The target was TRAF-interacting protein with FHA domain-containing protein A, from Sauria: MTSFEEAETEETVTCLHMTFYHPCQEDKMMFRCLNFCKREQVRADEMAKFGRDSNVCHYNLMDTRVSRIQFSLQFYRKLNSSEFCFEIKNMSKKTKLIVDQTELGYLNKIDLPWKCIICFGDYQILAEVQEGESVDYFETYLHLAEVPILQERCLPSLQPIPENGISSSLFPSQGKSPTETDENESC

The starting antibody Fv, with VH and VL each numbered sequentially: VH: EVQLVQSGAEVKKPGSSVKVSCKASGGIFRDLSFSWVRQAPGQGLEWMGAIILINGRTNYAQKFQGRVTITADESTSTAYMELSSLRSEDTAVYYCARWNLMIEEGYYWGQGTLVTVSS VL: NFMLTQPHSVSESPGKTVTISCTRSSGNMGFKDLQWYQQRPGSAPTTVIYEGDFRHSGVPDRFSGSIDSSSNSASLTISGLKTEDEADYYCQSEDIDEGIAVFGGGTKLTVL

Folding the sequences together gives this model.
Amino acid sequence: MTSFEEAETEETVTCLHMTFYHPCQEDKMMFRCLNFCKREQVRADEMAKFGRDSNVCHYNLMDTRVSRIQFSLQFYRKLNSSEFCFEIKNMSKKTKLIVDQTELGYLNKIDLPWKCIICFGDYQILAEVQEGESVDYFETYLHLAEVPILQERCLPSLQPIPENGISSSLFPSQGKSPTETDENESC
Amino acid sequence: EVQLVQSGAEVKKPGSSVKVSCKASGGIFRDLSFSWVRQAPGQGLEWMGAIILINGRTNYAQKFQGRVTITADESTSTAYMELSSLRSEDTAVYYCARWNLMIEEGYYWGQGTLVTVSS
Amino acid sequence: NFMLTQPHSVSESPGKTVTISCTRSSGNMGFKDLQWYQQRPGSAPTTVIYEGDFRHSGVPDRFSGSIDSSSNSASLTISGLKTEDEADYYCQSEDIDEGIAVFGGGTKLTVL
Repeated sequence: MTSFEEAETEETVTCLHMTFYHPCQEDKMMFRCLNFCKREQVRADEMAKFGRDSNVCHYNLMDTRVSRIQFSLQFYRKLNSSEFCFEIKNMSKKTKLIVDQTELGYLNKIDLPWKCIICFGDYQILAEVQEGESVDYFETYLHLAEVPILQERCLPSLQPIPENGISSSLFPSQGKSPTETDENESC
Repeated sequence: EVQLVQSGAEVKKPGSSVKVSCKASGGIFRDLSFSWVRQAPGQGLEWMGAIILINGRTNYAQKFQGRVTITADESTSTAYMELSSLRSEDTAVYYCARWNLMIEEGYYWGQGTLVTVSS
Repeated sequence: NFMLTQPHSVSESPGKTVTISCTRSSGNMGFKDLQWYQQRPGSAPTTVIYEGDFRHSGVPDRFSGSIDSSSNSASLTISGLKTEDEADYYCQSEDIDEGIAVFGGGTKLTVL
């Protein structure tokens, strides 16, 4: 319990906790530009963007298989309600965005559940919303997972997977194999 | 429905400045990135710089650093490129190109603006 | 800084296939940081391929892009050549982390 207990914002500010995982995270260091274990403020009227383009994305994923903007989150107050939520939108043509059991194609969007798993390619992000009162901004708090978040689906394939050629998902397709894109690395 | 319309041709003297406009229609202006590219007569395309409207960040090619300024005016949906201390070598067609960052569509190009620098 | 090198010219007959190469001099050519532009004589450039292999709106599927990481190069392939494909073709790479862009020198395609 390092910086989390120091937050004065528990009484006033919504905090989005995000736990990141990728099977190649040690070798490819795609999360090296993320600030783990630190609460950071984001204005409520800004669309928080995730992707490889460090010029536009709040959360930079250093991975050439990720779109310039992969997905976005928009914090907002629900119509005719005091409830706040995050709208997630898939910004990538090449990659489906999966939120729990819901698959989002390009530019499709939904409200995030208060606790959910976001998947695209081999990425997994556990998102958990800690509700607060502030309307002007929210906070993020990032964590790095050491093991796959979807452990129920992380069994090694018992079916042979050709080293070259066809890559089809041999188990439920949560964050496994890339699509038909030119991705040479599937750790 | 996507259009980029640039300002008309200009003739300038050495040492002066030129400001080329690029009016965008279609889409949300704040979502755009604008690049400026020039082409001297008989030559290839040369990148000058870009502006990303979401955060206002500008980036310039080293060759033009200190002489080029790229700006935008949301109220008129217009991007600008200003090149100062003009030389005869700056005679070129100047193109703007835009990319809507929210829909991953690639660049659309303006028609070009001829700038002639003659003594 | 890096350079993008293209052949000065290529030619091929109508109906055939041509490939135009673009080689990056230093640093790795990332798959999604490459564009291809077409410029017919007297006209503004138009985008053919963006982010390595996406076709721009209205571009026929006989145009395709690819990247070969081992040779640090990209290719624009045009199959079923038509006389209207005669143009200059430019590759352009972006280093989005540094915010710089570089154009190749251009390739004149002649359709004989």

All structures and binding effects here are computed predictions that only experiments could confirm.

The first design, VL p.Glu94Asp, scored below the starting antibody, which remained the reference. VL Glu94 had only grazed target Arg68, and the variant could not be placed confidently on the target. Aspartate keeps the charge but is one methylene shorter, so reach toward the arginine may have mattered.

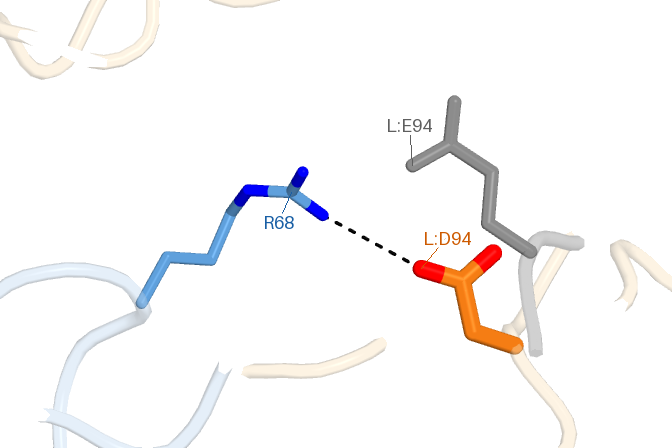
VL p.Glu94Asp near target Arg68, with the old side chain gray, the new one orange and the target blue. The close-ups each come from a single predicted structure, whose polar contacts are dashed; a bond that most other predictions lack is treated as absent in the text.

VL p.Asp97Leu was predicted to bind worse than the reference. The aspartate had lain at the fringe of target Ser54, Asn60 and Met62, and the variant gave no reliable pose. A side chain unable to form hydrogen bonds may have suited this partly polar patch poorly.

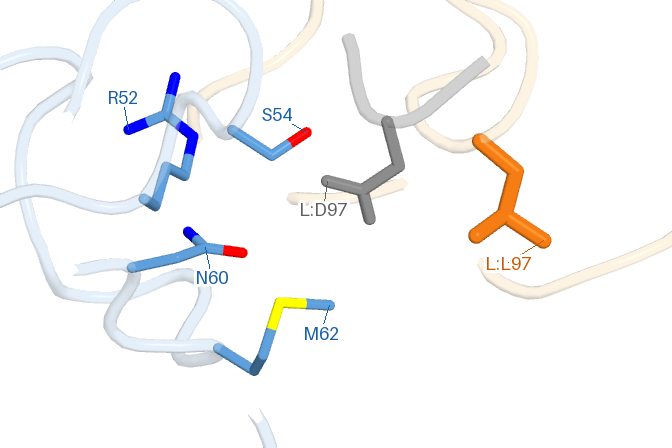
VL p.Asp97Leu laid onto the earlier pose, with target Arg52, Ser54, Asn60 and Met62.

With VL p.Asp33Lys + p.Phe54Trp, the design scored far below the reference. VL Asp33 had brushed target Arg52, while VL Phe54 had rested against target Lys93 and Lys94. Repulsion between the new lysine and the arginine was plausible, as was crowding by tryptophan, but the pose was uncertain and neither mutation was tested alone.

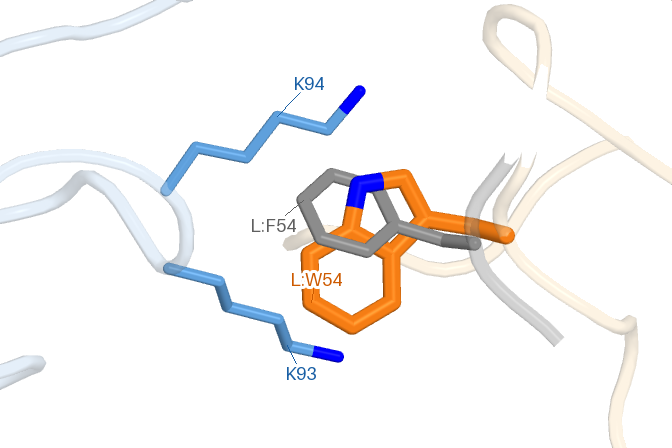
VL p.Phe54Trp beside target Lys93 and Lys94.

The pair VH p.Asn55Leu + VL p.Phe31Glu scored below the reference. VH Asn55 had hydrogen-bonded to the backbone of target Asn55, and VL Phe31 had lightly touched target Thr64 and Lys94. No dependable pose emerged, although leucine's inability to make that side-chain bond offered one possible explanation.

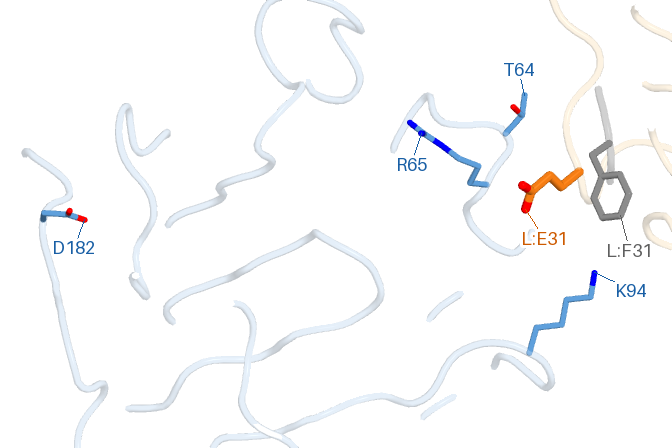
VL p.Phe31Glu with target Thr64, Arg65, Lys94 and Asp182.

VL p.Lys32Gln was predicted to bind far better and became the reference. In the first VL binding loop, the lysine had made a backbone hydrogen bond to target Arg52 but held its positive charge close to target Lys94. Glutamine still packed against Lys94 and hydrogen-bonded to target Ser67. Elsewhere, VL Asp33 gained a salt bridge to target Arg52, and VH Asn55 a hydrogen bond to target Asn55. Relieving charge repulsion while keeping a polar side chain probably underlay the gain.

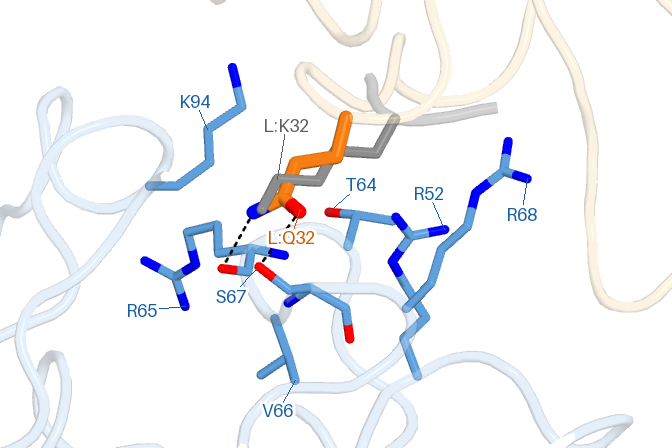
VL p.Lys32Gln among target Arg52, Ser67, Arg68 and Lys94.

The design carrying VL p.Phe54Leu scored above the reference and replaced it. Leucine lay against target Lys93 and Lys94, as phenylalanine had. The new contacts arose elsewhere: VH Met102 met target Val56, VH Glu104 hydrogen-bonded to target Ser67, and the VL Gln32 backbone bonded to target Arg52. The smaller side chain may have let the antibody settle more closely while still covering the lysines' hydrocarbon stems.

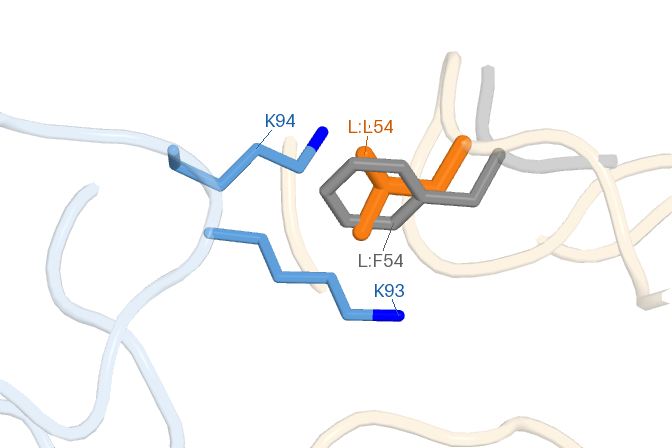
VL p.Phe54Leu beside target Lys93 and Lys94.

VH p.Asn55Asp + VL p.Asp53Glu scored far below this reference. VH Asn55 had hydrogen-bonded to target Asn55, and VL Asp53 had formed a salt bridge with target Lys94. One mutation exchanged a hydrogen-bond donor for a negative charge, and the other lengthened an acid. Either could have disturbed its pairing, but the variant had no trustworthy pose to inspect.

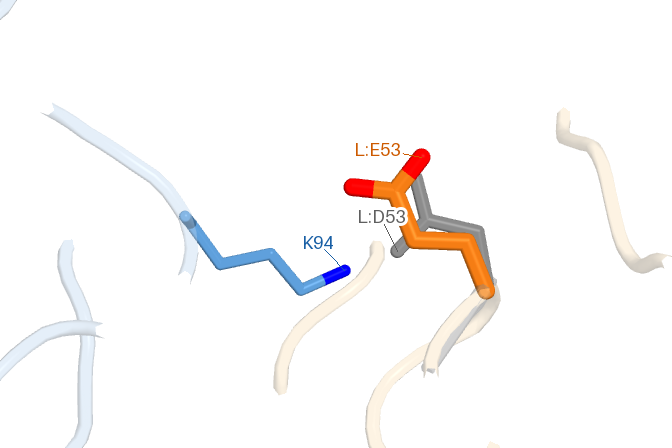
VL p.Asp53Glu laid onto the earlier pose, with target Lys94.

Combining VL p.Phe31Glu + p.Ile96Leu left predicted binding about the same, and the reference stood. VL Leu96 kept isoleucine's contacts with target Asp53 and Arg68 and added Arg52, while VL Glu31 only skimmed target Thr64. Loss of the VL Gln32 backbone bond to target Arg52 may have offset the added packing.

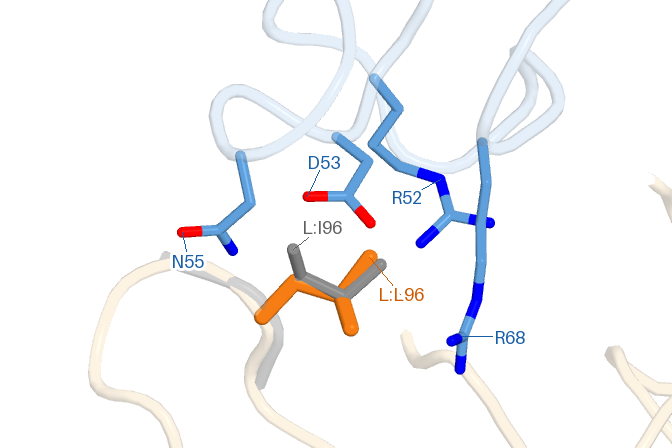
VL p.Ile96Leu with target Arg52, Asp53, Asn55 and Arg68.

On its own, VL p.Phe31Glu scored about level with the reference and was not kept. Both side chains made only glancing contact with target Thor64 and Lys94, consistent with a tolerant edge position. This cast suspicion on VH Leu55 in the earlier pairing, although that design had a different background.

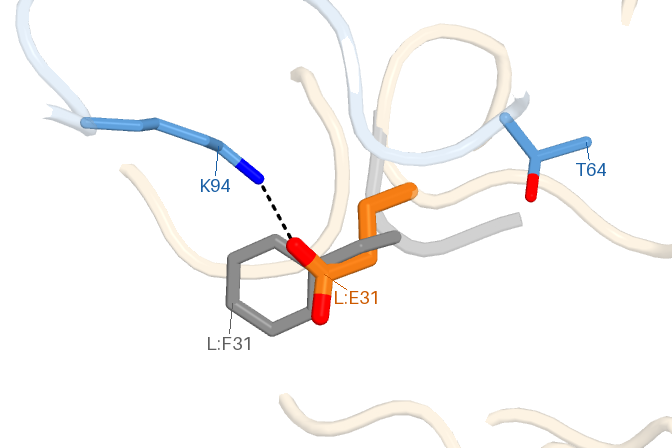
VL p.Phe31Glu near target Thr64 and Lys94.

VH p.Ile54Trp was predicted to bind worse. Both residues packed against target Val56 from the second VH binding loop, so the contacts did not explain the decline. The bulky indole may simply have fitted less comfortably.

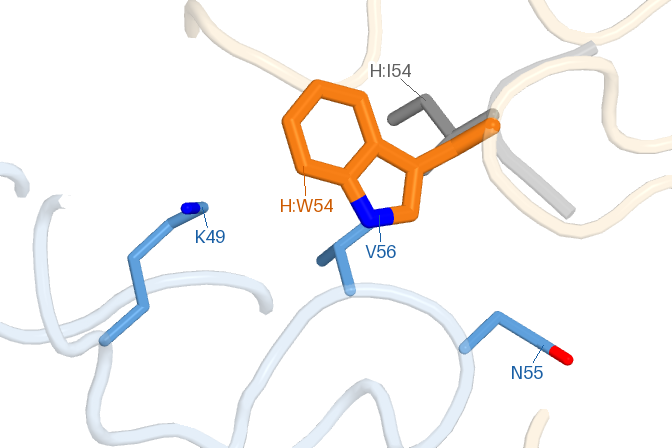
VH p.Ile54Trp with target Lys49, Asn55 and Val56.

VH p.Ile103Leu + VL p.Phe31Glu scored above the reference, and both mutations were carried forward. In the third VH binding loop, Ile103 had scarcely reached target Tyr106, whereas leucine packed against target Leu107. VL Glu31 stayed peripheral, near target Thr64. The pose shifted, adding contact between VH Met102 and target Ile69, a VL Gly30 backbone bond to target Thr64, and a VL Asp33 salt bridge to target Arg68. VL Gln32 gave up contacts with target Arg52, Val66 and Lys94. Because Glu31 alone had been neutral, the gain probably required Leu103, either by itself or together with the glutamate.

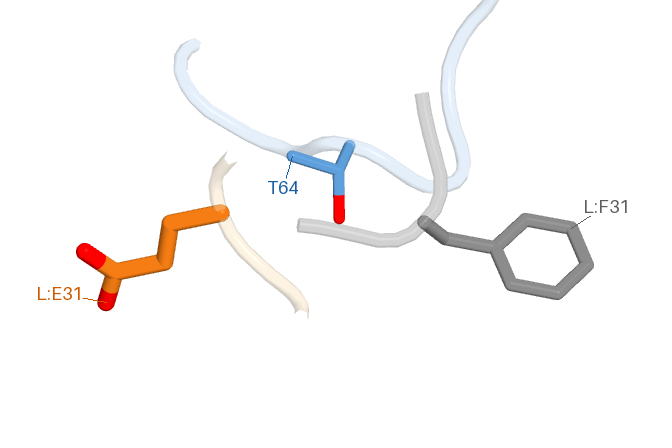
VL p.Phe31Glu near target Thr64, with the old binder laid onto the new pose.

VL p.Gly30His made little difference to predicted binding and was not retained. Histidine packed against target Thor64 in place of glycine's backbone hydrogen bond. VL Glu31 gained a salt bridge to target Lys94 while VL Asp33 lost its bridge to target Arg68, among other exchanges that apparently balanced out.

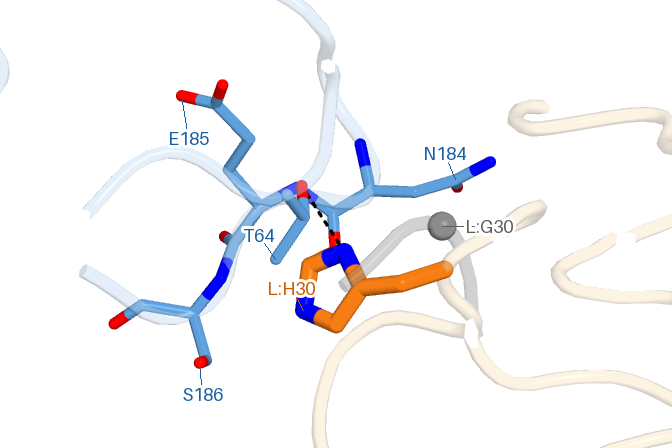
VL p.Gly30His with target Thr64, Asn184, Glu185 and Ser186, the old binder laid onto the new pose.

With VH p.Leu101Val + VL p.Ile96Leu, the design scored on a par with the reference, which stayed in place. VH Val101 still touched target Val56. VL Leu96 kept the contacts with target Asp53, Asn55 and Arg68, though not Arg52. VH Met102 and Leu103 lost their packing against target Val56 and Leu107, respectively, without evident cost.

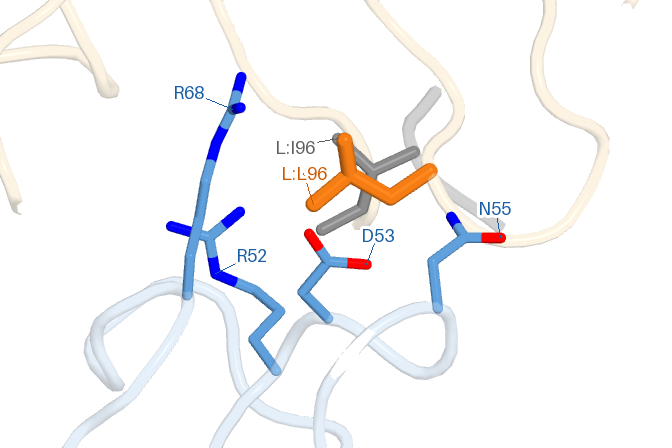
VL p.Ile96Leu among target Arg52, Asp53, Asn55 and Arg68.

VH p.Ile54Leu was predicted to bind about as well as the reference and was not adopted. Leucine preserved the contact with target Val56, while several VL contacts were traded for others. Set beside the tryptophan result, this suggested a preference for a medium-sized aliphatic residue.

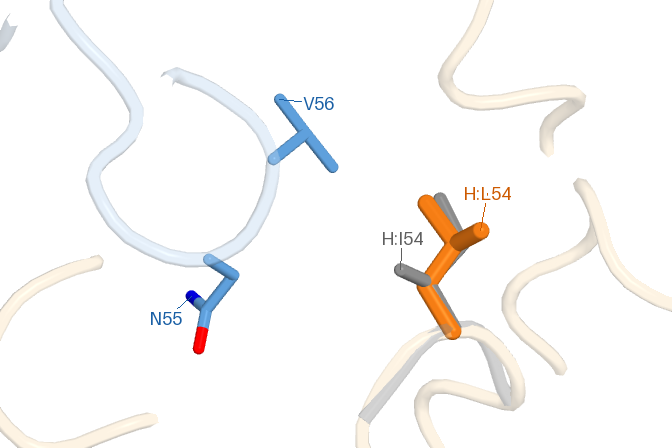
VH p.Ile54Leu beside target Asn55 and Val56.

The combination VH p.Leu103Phe + p.Glu104Tyr scored below the reference. VH Phe103 lost the packing against target Leu107 and only grazed target Met91 and Tyr106. VH Glu104 had hydrogen-bonded to target Ser67, Lys93 and Tyr106 through its side chain and backbone, whereas tyrosine engaged target Arg68, which lost contact with VH Trp99. A new salt bridge from VH Glu105 to target Lys93 apparently did not compensate, and the two mutations' effects could not be separated.

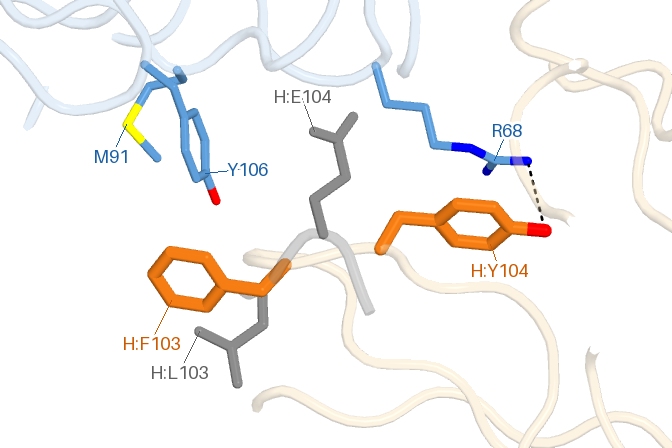
VH p.Leu103Phe + p.Glu104Tyr with target Arg68, Met91 and Tyr106, the old binder laid onto the new pose.

VL p.Asp97Tyr scored roughly level with the reference and was set aside. Aspartate had hydrogen-bonded to target Ser54; tyrosine instead bonded to the backbone of target Arg52 and packed against that residue and target Met62. VL Ile96 lost its backbone bond to target Asn55. Given the earlier leucine result, hydrogen bonding may have mattered more here than charge.

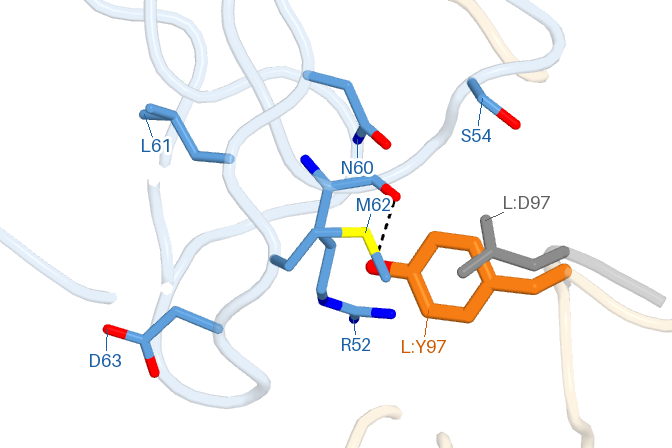
VL p.Asp97Tyr with target Arg52, Ser54, Asn60 and Met62.

The best design overall carried VH p.Ile103Leu + VL p.Phe31Glu + VL p.Lys32Gln + VL p.Phe54Leu and was predicted to bind far better than the start, with a confidently modelled interface: VH: EVQLVQSGAEVKKPGSSVKVSCKASGGIFRDLSFSWVRQAPGQGLEWMGAIILINGRTNYAQKFQGRVTITADESTSTAYMELSSLRSEDTAVYYCARWNLMLEEGYYWGQGTLVTVSS VL: NFMLTQPHSVSESPGKTVTISCTRSSGNMGEQDLQWYQQRPGSAPTTVIYEGDLRHSGVPDRFSGSIDSSSNSASLTISGLKTEDEADYYCQSEDIDEGIAVFGGGTKLTVL

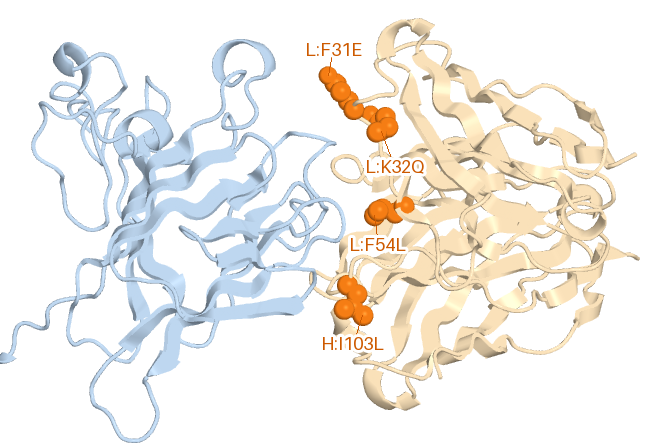
The final complex, with the target pale blue, the binder pale orange and side chains differing from the start as orange spheres.

The predictions favored meeting the target's basic loops with acidic or neutral polar side chains. VL Asp33, Glu51 and Glu94 supplied salt bridges to the cluster of target Arg52, Arg68 and Lys94, and glutamine in place of lysine at VL 32 gave the largest gain. VH Asn55 and Arg57 hydrogen-bonded to target Asn55, while VH Glu104 linked target Ser67, Lys93 and Tyr106. For packing, the models favored moderate aliphatic residues: VH 54, 101 and 102 around target Val56, VH Leu103 against target Leu107, VL Leu54 along target Lys93 and Lys94, and isoleucine or leucine at VL 96 against target Asp53 and Arg68. VL 30 and 31 tolerated the substitutions tried. The predictions argued against positive charge beside the basic patch, a shorter acid at VL 94, leucine at VL 97 and tryptophan at VH 54. Less firmly, because they were only tested in pairs, they also discouraged the mutations at VH Asn55, VH Glu104, VL Asp33 and VL Asp53.